The target was the PDZ domain of mouse Regulator of G-protein signaling 3.

Target sequence: QITIRRGKDGFGFTICCDSPVRVQAVDSGGPAERAGLQQLDTVLQLNERPVEHWKCVELAHEIRSCPSEIILLVWRVV

Starting antibody Fv, numbered sequentially along each chain: VH: QVQLVQSGAEVKKPGSSVKVSCKASGGTSKVYQISWVRQAPGQGLEYLGYIFINYGMTNYNEKFKGRVTITADKSTSTAYMELSSLRSEDTAVYYCAREDSENSGPKKTKFVWGQGTMVTVSS VL: DVVMTQSPLSLPVTLGQPASISCRSSQSLLLLNGNNALNWFQQRPGQSPRRLIYKASNRDSGVPDRFSGSGSGTDFTLKISRVEAEDVGVYYCMQAFISIPTFGQGTKLEIK

The two are predicted to dock like this:
């Protein structure tokens, strides 16, 4: 589980619209990097809500709408 | 210790379906992927798809999309792979494999394989 | 799809001598953090595969140090410094960069 606090320019990562959704990039020096998010992490939950049936655009929209922090549950390839 | 136990060997006729089970036990993490991989006699490994048992998310090799369905029963920690419209070229050993998330515990994550299930498709 | 190409496909080796297996991917497996999403597996005769190397160069738990992996981007190598009788089997590389992994064709290692 990874908790990311919103910074001045958002949370500092982008998602890839694969199914399942994965982290595409993590901004150097940004909130997501400091929280330990990594490229290719598969997103399983957002704020304790399963994302199994979510469209990529819905997930991105929900992330952008969170005012202060998000909690991601991810699966990380070794 | 993580263990994967698969269902027994099957002999099927062309045009039918087969469903192979893979029960995961012994792990402490709930964040893991179960993959399905097959190997035809004398051939290499071919990836079919995966599921996150506790989260229901799947993905499939496009080659098999439409014929393969991967499901799970969370209460028994069991994944299933069903292959339909069987042909003789589907004769293979079918393996499941488990990979925990890299950051899921104090022990180093392993890539654990089941014992394999032989599926023979013959008329 | 990412195509993984291994060479050689058959590798007879004298016991105690080194062995080297090449793996090439059709696209880069290099991640932004500098790691490569490339694994190596060993399958002994009659057994399930087991992972030897992850992230191109890291030995998995219980893997002897005579096995080593190297390479980056599209070109990767598995080396066995001194082949032992127990090393007989087929070796596969696998990319883990895209959501659906793909395997190389396999390299059959035999003692001549």

All structures and binding effects described here were computed, not measured.

## Design 1: heavy N103Y + light K55L

Heavy Asn103 grazed target Arg76, while light Lys55 rested against target Val78. With both replaced, predicted binding was far weaker than for the starting design, which remained the current lead. No reliable binding pose emerged, and either substitution could have been responsible.

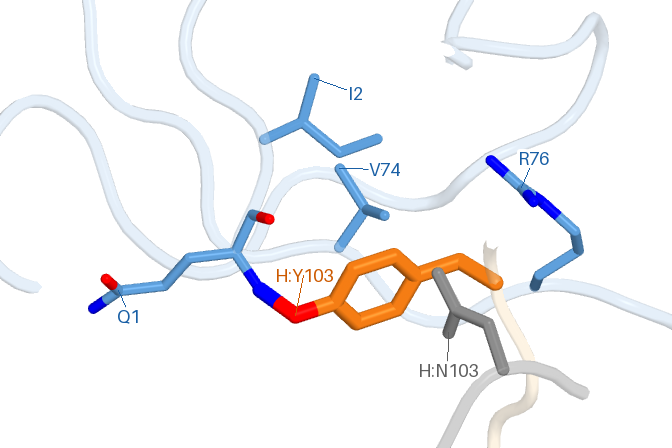
Heavy N103Y near target Val74 and Arg76, with the old side chain gray, the new one orange and target residues blue. Each close-up shows one of several predicted models, with close polar atoms joined by dashes; some don't hold up in repeat predictions, and the text doesn't count them.

## Design 2: heavy Y50A + light L31W

Heavy Tyr50 lay against target Pro20, and light Leu31 against target Leu40. Modelled binding deteriorated sharply versus the current lead. The complex could not be placed confidently, but alanine may have uncovered the proline, or tryptophan crowded the leucine.

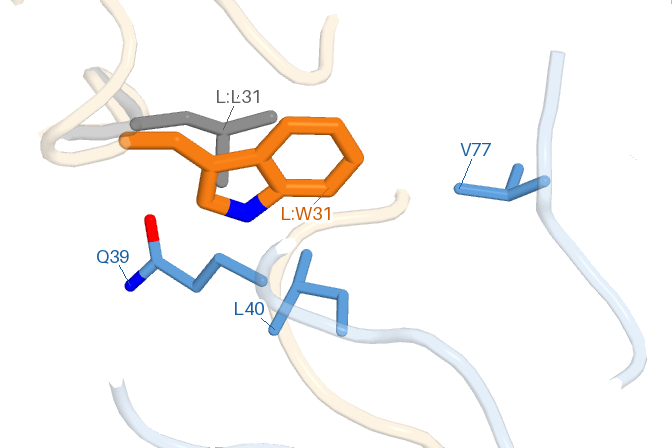
Light L31W, overlaid on the earlier pose, near target Gln39, Leu40 and Val77.

## Design 3: light I98E

Light Ile98 only brushed target Arg22. With glutamate in place, the antibody was predicted to outbind the current lead, and the substitution was carried forward. The contact stayed marginal, so it did not explain the gain, though longer-range attraction between opposite charges may have helped.

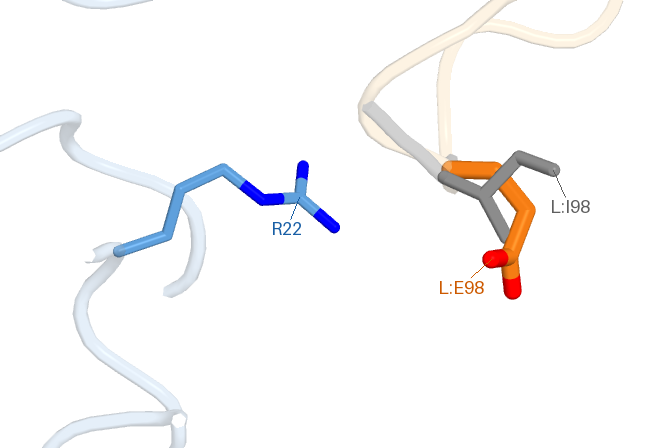
Light I98E beside target Arg22.

## Design 4: heavy S101W + light Y54W

Heavy Ser101 touched target Trp75 and hydrogen-bonded to the backbone of target Arg76, while light Tyr54, in the framework, met target Val78. By the model's reckoning, this was a much weaker binder than the current lead. Its pose was uncertain, perhaps because at least one tryptophan lacked room.

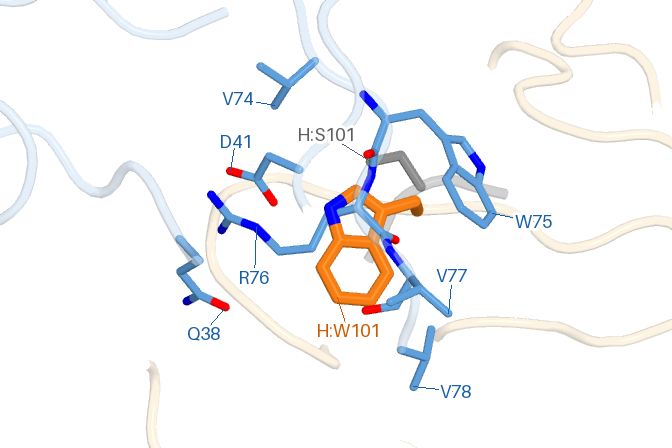
Heavy S101W, overlaid on the earlier pose, near target Trp75 and Arg76.

## Design 5: heavy M57I + light L32N

Heavy Met57 contacted target Pro20, Leu44 and Glu52. Light Leu32 touched target Ala25 and Gln39, with its backbone hydrogen-bonded to the latter. Expected binding was weaker than the current lead's. Isoleucine kept methionine's partners, while asparagine held Gln39 but lost Ala25. Reduced hydrophobic contact or isoleucine's stiffer, branched shape could have been the cost.

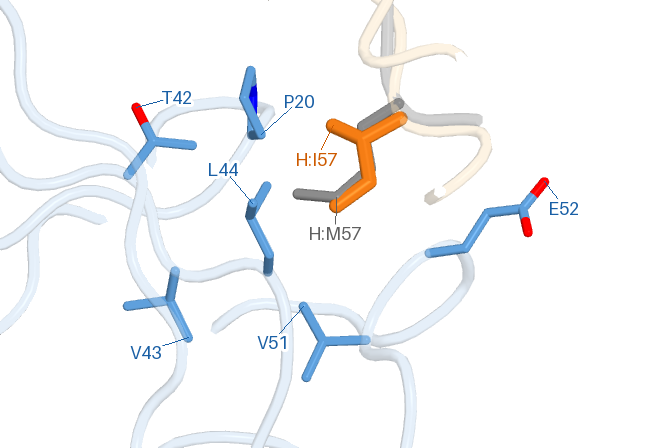
Heavy M57I among target Pro20, Leu44 and Glu52.

## Design 6: heavy N59Y + light S99E

Heavy Asn59 hydrogen-bonded to the backbone of target Ser19 and leaned on Pro20, while light Ser99 skimmed target Pro20 and Arg22. Computed binding fell far below the current lead's. No dependable pose was found, but trading a compact hydrogen-bonding amide for a ring may have hurt.

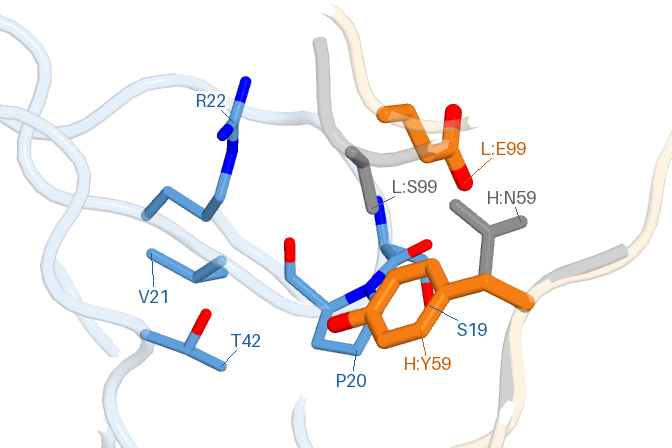
Heavy N59Y + light S99E, overlaid on the earlier pose, near target Ser19, Pro20 and Arg22.

## Design 7: heavy S101D + heavy N103Y

Both CDR-H3 residues met target Arg76, heavy Ser101 by hydrogen-bonding to its backbone and heavy Asn103 by packing. With the pair replaced, the antibody was predicted to underperform the current lead badly. Its placement was unresolved. Aspartate might seem suited to a nearby arginine, but it normally cannot donate a side-chain hydrogen bond as serine can.

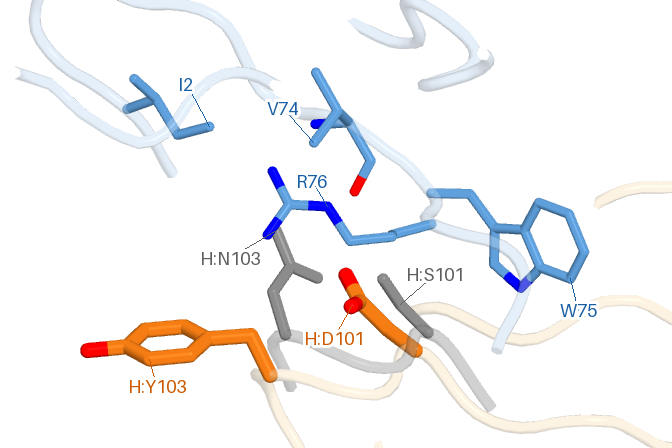
Heavy S101D + heavy N103Y, overlaid on the earlier pose, near target Trp75 and Arg76.

## Design 8: heavy S101Q

Here heavy Ser101, tucked against target Trp75 and Arg76, changed alone. The model judged this a far weaker binder than the current lead and gave no trustworthy pose. Glutamine can also form hydrogen bonds, so serine's small size probably mattered, consistent with the tryptophan and aspartate designs.

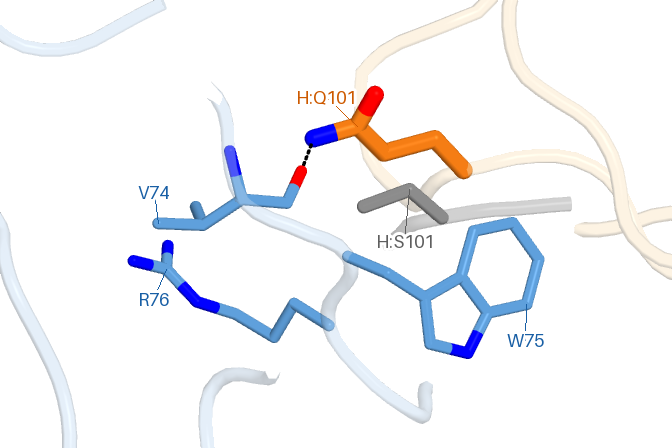
Heavy S101Q beside target Val74, Trp75 and Arg76.

## Design 9: light Y54V + light S99W

Light Tyr54 bordered target Val78, and light Ser99 lay just within reach of target Pro20 and Arg22. Binding was expected to be much weaker than the current lead's. Without a settled pose, lost aromatic packing and crowding by tryptophan both remained plausible.

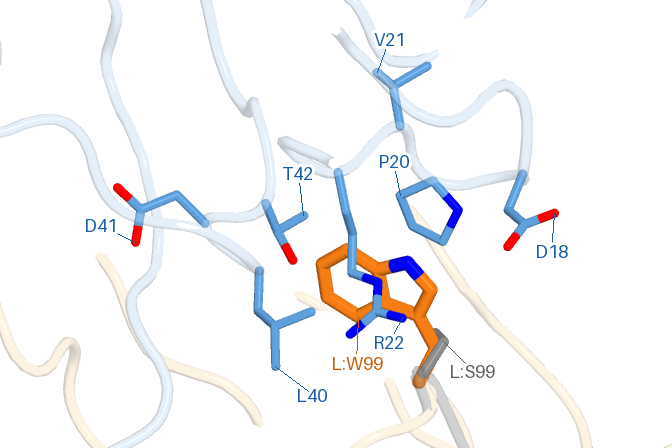
Light S99W, overlaid on the earlier pose, near target Pro20 and Arg22.

## Design 10: heavy Y32V + heavy Y55V

Heavy Tyr32 grazed target Trp75, while heavy Tyr55 covered target Leu44, Gln45 and Leu73. Predicted binding dropped steeply versus the current lead. The geometry was uncertain, but valine may have been too short to span the two leucines.

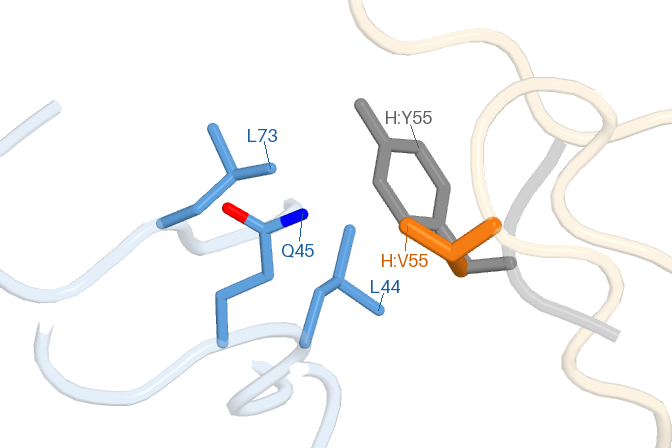
Heavy Y55V facing target Leu44, Gln45 and Leu73.

## Design 11: heavy Y55F + light A37V

Heavy Tyr55 sat on that same patch, whereas light Ala37 had no steady target contact. With these substitutions, the antibody was computed to outbind the current lead, and both were kept.

Phenylalanine retained tyrosine's partners, and valine reached target Val77. Light Phe97 also gained target Leu40, while light Leu32 lost target Ala25. Shedding a hydroxyl beside leucines and adding a nonpolar contact could each have helped.

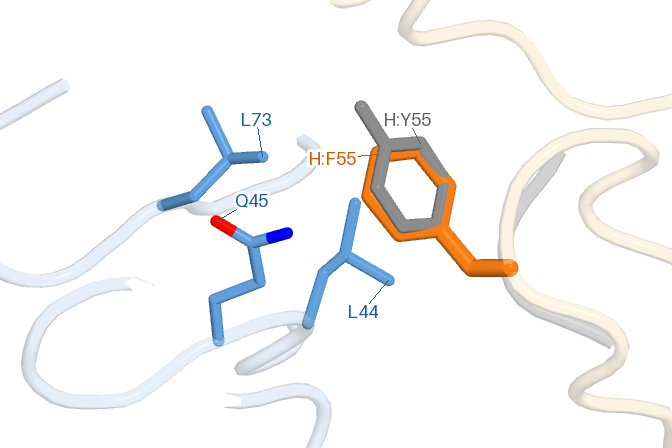
Heavy Y55F facing target Leu44, Gln45 and Leu73.

## Design 12: heavy V31Y + heavy D100L

Heavy Val31 nestled against target Leu73 and Trp75, and heavy Asp100 brushed target Trp75 and Arg76. The model rated this a much weaker binder than the current lead, with no convincing pose. Tyrosine may have been too bulky, or losing aspartate may have reshaped CDR-H3.

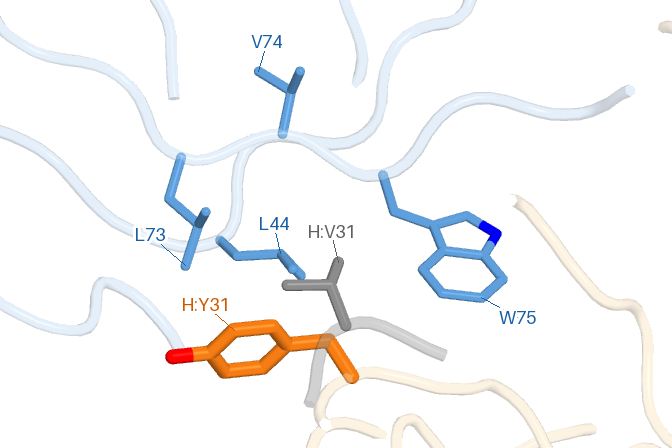
Heavy V31Y near target Leu73 and Trp75.

## Design 13: heavy F52Y + heavy F55K

Heavy Phe52 contacted target Thr42, Leu44 and Trp75, and heavy Phe55 covered target Leu44, Gln45 and Leu73. Expected binding was far weaker than the current lead's. No pose was secure, but this largely hydrophobic surface probably disfavored an added hydroxyl, a charge or both.

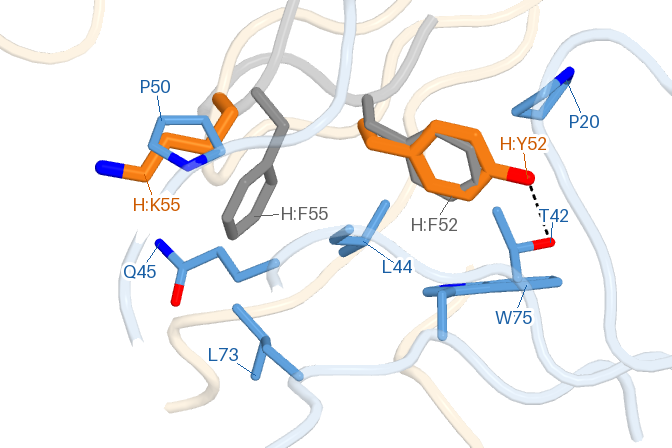
Heavy F52Y + heavy F55K near target Thr42, Leu44, Leu73 and Trp75.

## Design 14: heavy Q33R + heavy E99P

Heavy Gln33 and Glu99 both touched target Trp75, with the glutamate's backbone also hydrogen-bonding to it. Modelled binding declined versus the current lead.

Both replacements still touched Trp75, but the hydrogen bond vanished, plausibly because proline lacks a backbone NH. Heavy Asn59 also lost target Pro20. New hydrogen bonds from heavy Asn103 to the target backbone at Val74 and Arg76 apparently did not compensate.

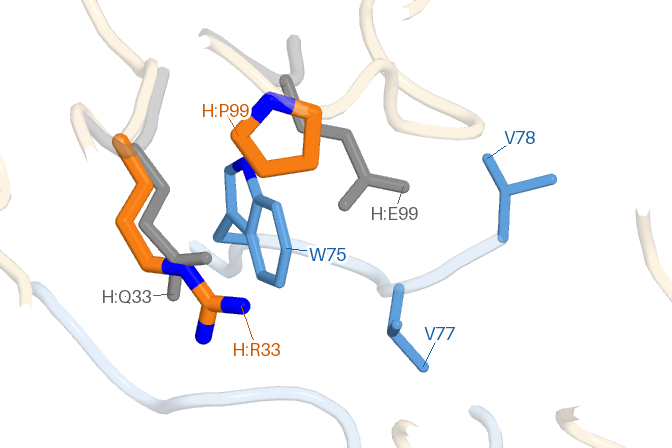
Heavy Q33R + heavy E99P near target Trp75, Val77 and Val78.

## Design 15: heavy E99G + heavy T109P

Heavy Glu99 held target Trp75 through packing and a backbone hydrogen bond, while heavy Thr109 met target Val78. With both replaced, the antibody was predicted to outbind the current lead, and took its place.

Glycine gave up the packing but, unlike proline there, kept the hydrogen bond. Heavy Pro109 still touched target Val78, whose backbone gained a hydrogen bond from light Asn39. Together, the substitutions may have seated CDR-H3 more favorably.

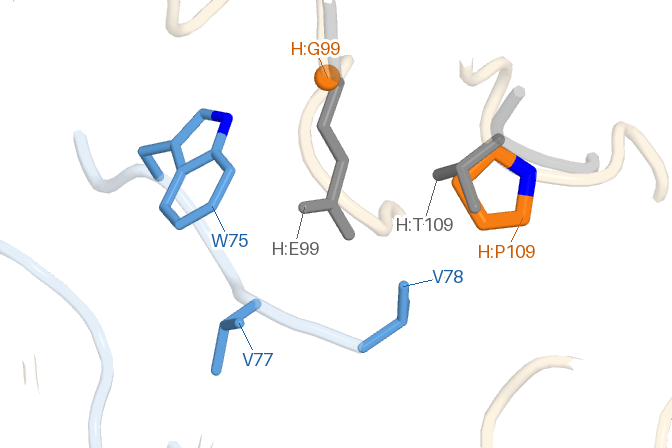
Heavy E99G + heavy T109P near target Trp75, Val77 and Val78.

## Design 16: light L31Y

Light Leu31 fitted against target Gln39 and Leu40. By the model's reckoning, tyrosine made a far weaker binder than the current lead. It kept only Leu40, and hydrogen bonds disappeared from light Leu32 to target Gln39 and from light Asn39 to target Val78. The larger ring probably nudged the interface out of alignment.

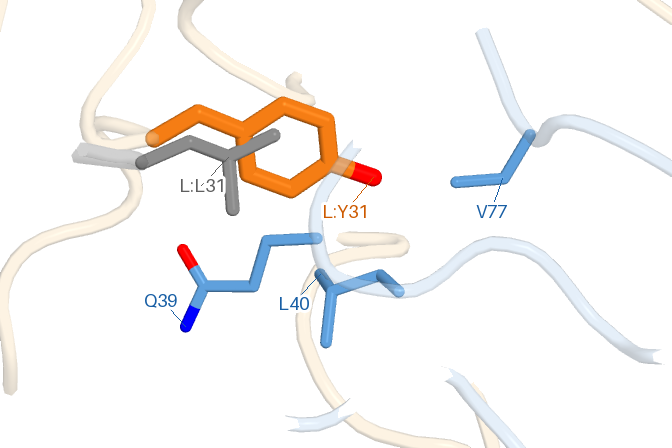
Light L31Y beside target Gln39, Leu40 and Val77.

## Design 17: light F97L + light S99E

Light Phe97 touched target Leu40 and made a backbone hydrogen bond to target Arg22, which light Ser99 grazed. Predicted binding was much weaker than the current lead's.

Leucine kept the hydrogen bond but lost Leu40. Glutamate formed a salt bridge with Arg22, yet sat near the like-charged target Asp18. Light Val37 and Asn39 also let go of target Val77 and Val78, respectively. Repulsion or lost contacts may have outweighed the salt bridge.

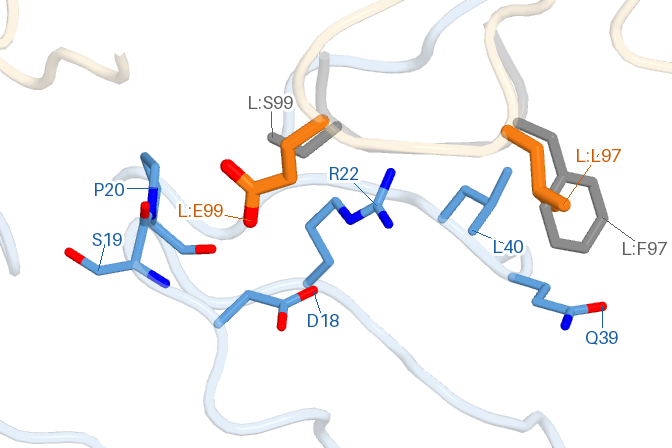
Light F97L + light S99E near target Asp18, Arg22 and Leu40.

## What this target wants

Design 15 was the best overall, with predicted binding far stronger than the start's. It carried heavy Y55F + E99G + T109P and light A37V + I98E.

Final sequence: VH: QVQLVQSGAEVKKPGSSVKVSCKASGGTSKVYQISWVRQAPGQGLEYLGYIFINFGMTNYNEKFKGRVTITADKSTSTAYMELSSLRSEDTAVYYCARGDSENSGPKKPKFVWGQGTMVTVSS VL: DVVMTQSPLSLPVTLGQPASISCRSSQSLLLLNGNNVLNWFQQRPGQSPRRLIYKASNRDSGVPDRFSGSGSGTDFTLKISRVEAEDVGVYYCMQAFESIPTFGQGTKLEIK

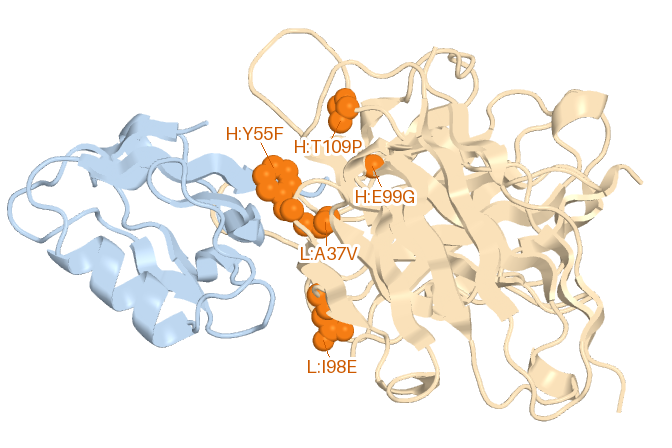
The final complex, with the target pale blue, the binder pale orange and side chains that differ from the start as orange spheres.

The predictions favored nonpolar cover for target Leu44, Leu73 and Trp75, supplied by compact heavy Val31 and aromatic heavy Phe52 and Phe55, with heavy Tyr50 and Met57 over target Pro20. Along the target's final residues, they favored small hydrogen-bonding partners, heavy Gly99 and Ser101, alongside the backbone pairing of heavy Glu102 with target Arg76. Light Val37, light Tyr54 and heavy Pro109 provided packing for target Val77 and Val78.

Around target Leu40, the preferred designs kept leucine at light 31 and phenylalanine at light 97, with an acid at light 98 near target Arg22. The clearest things to avoid were larger side chains at heavy 101 and light 31. Paired substitutions also argued, less directly, against short or charged residues at heavy 55, proline at heavy 99, and bulk or negative charge at light 99.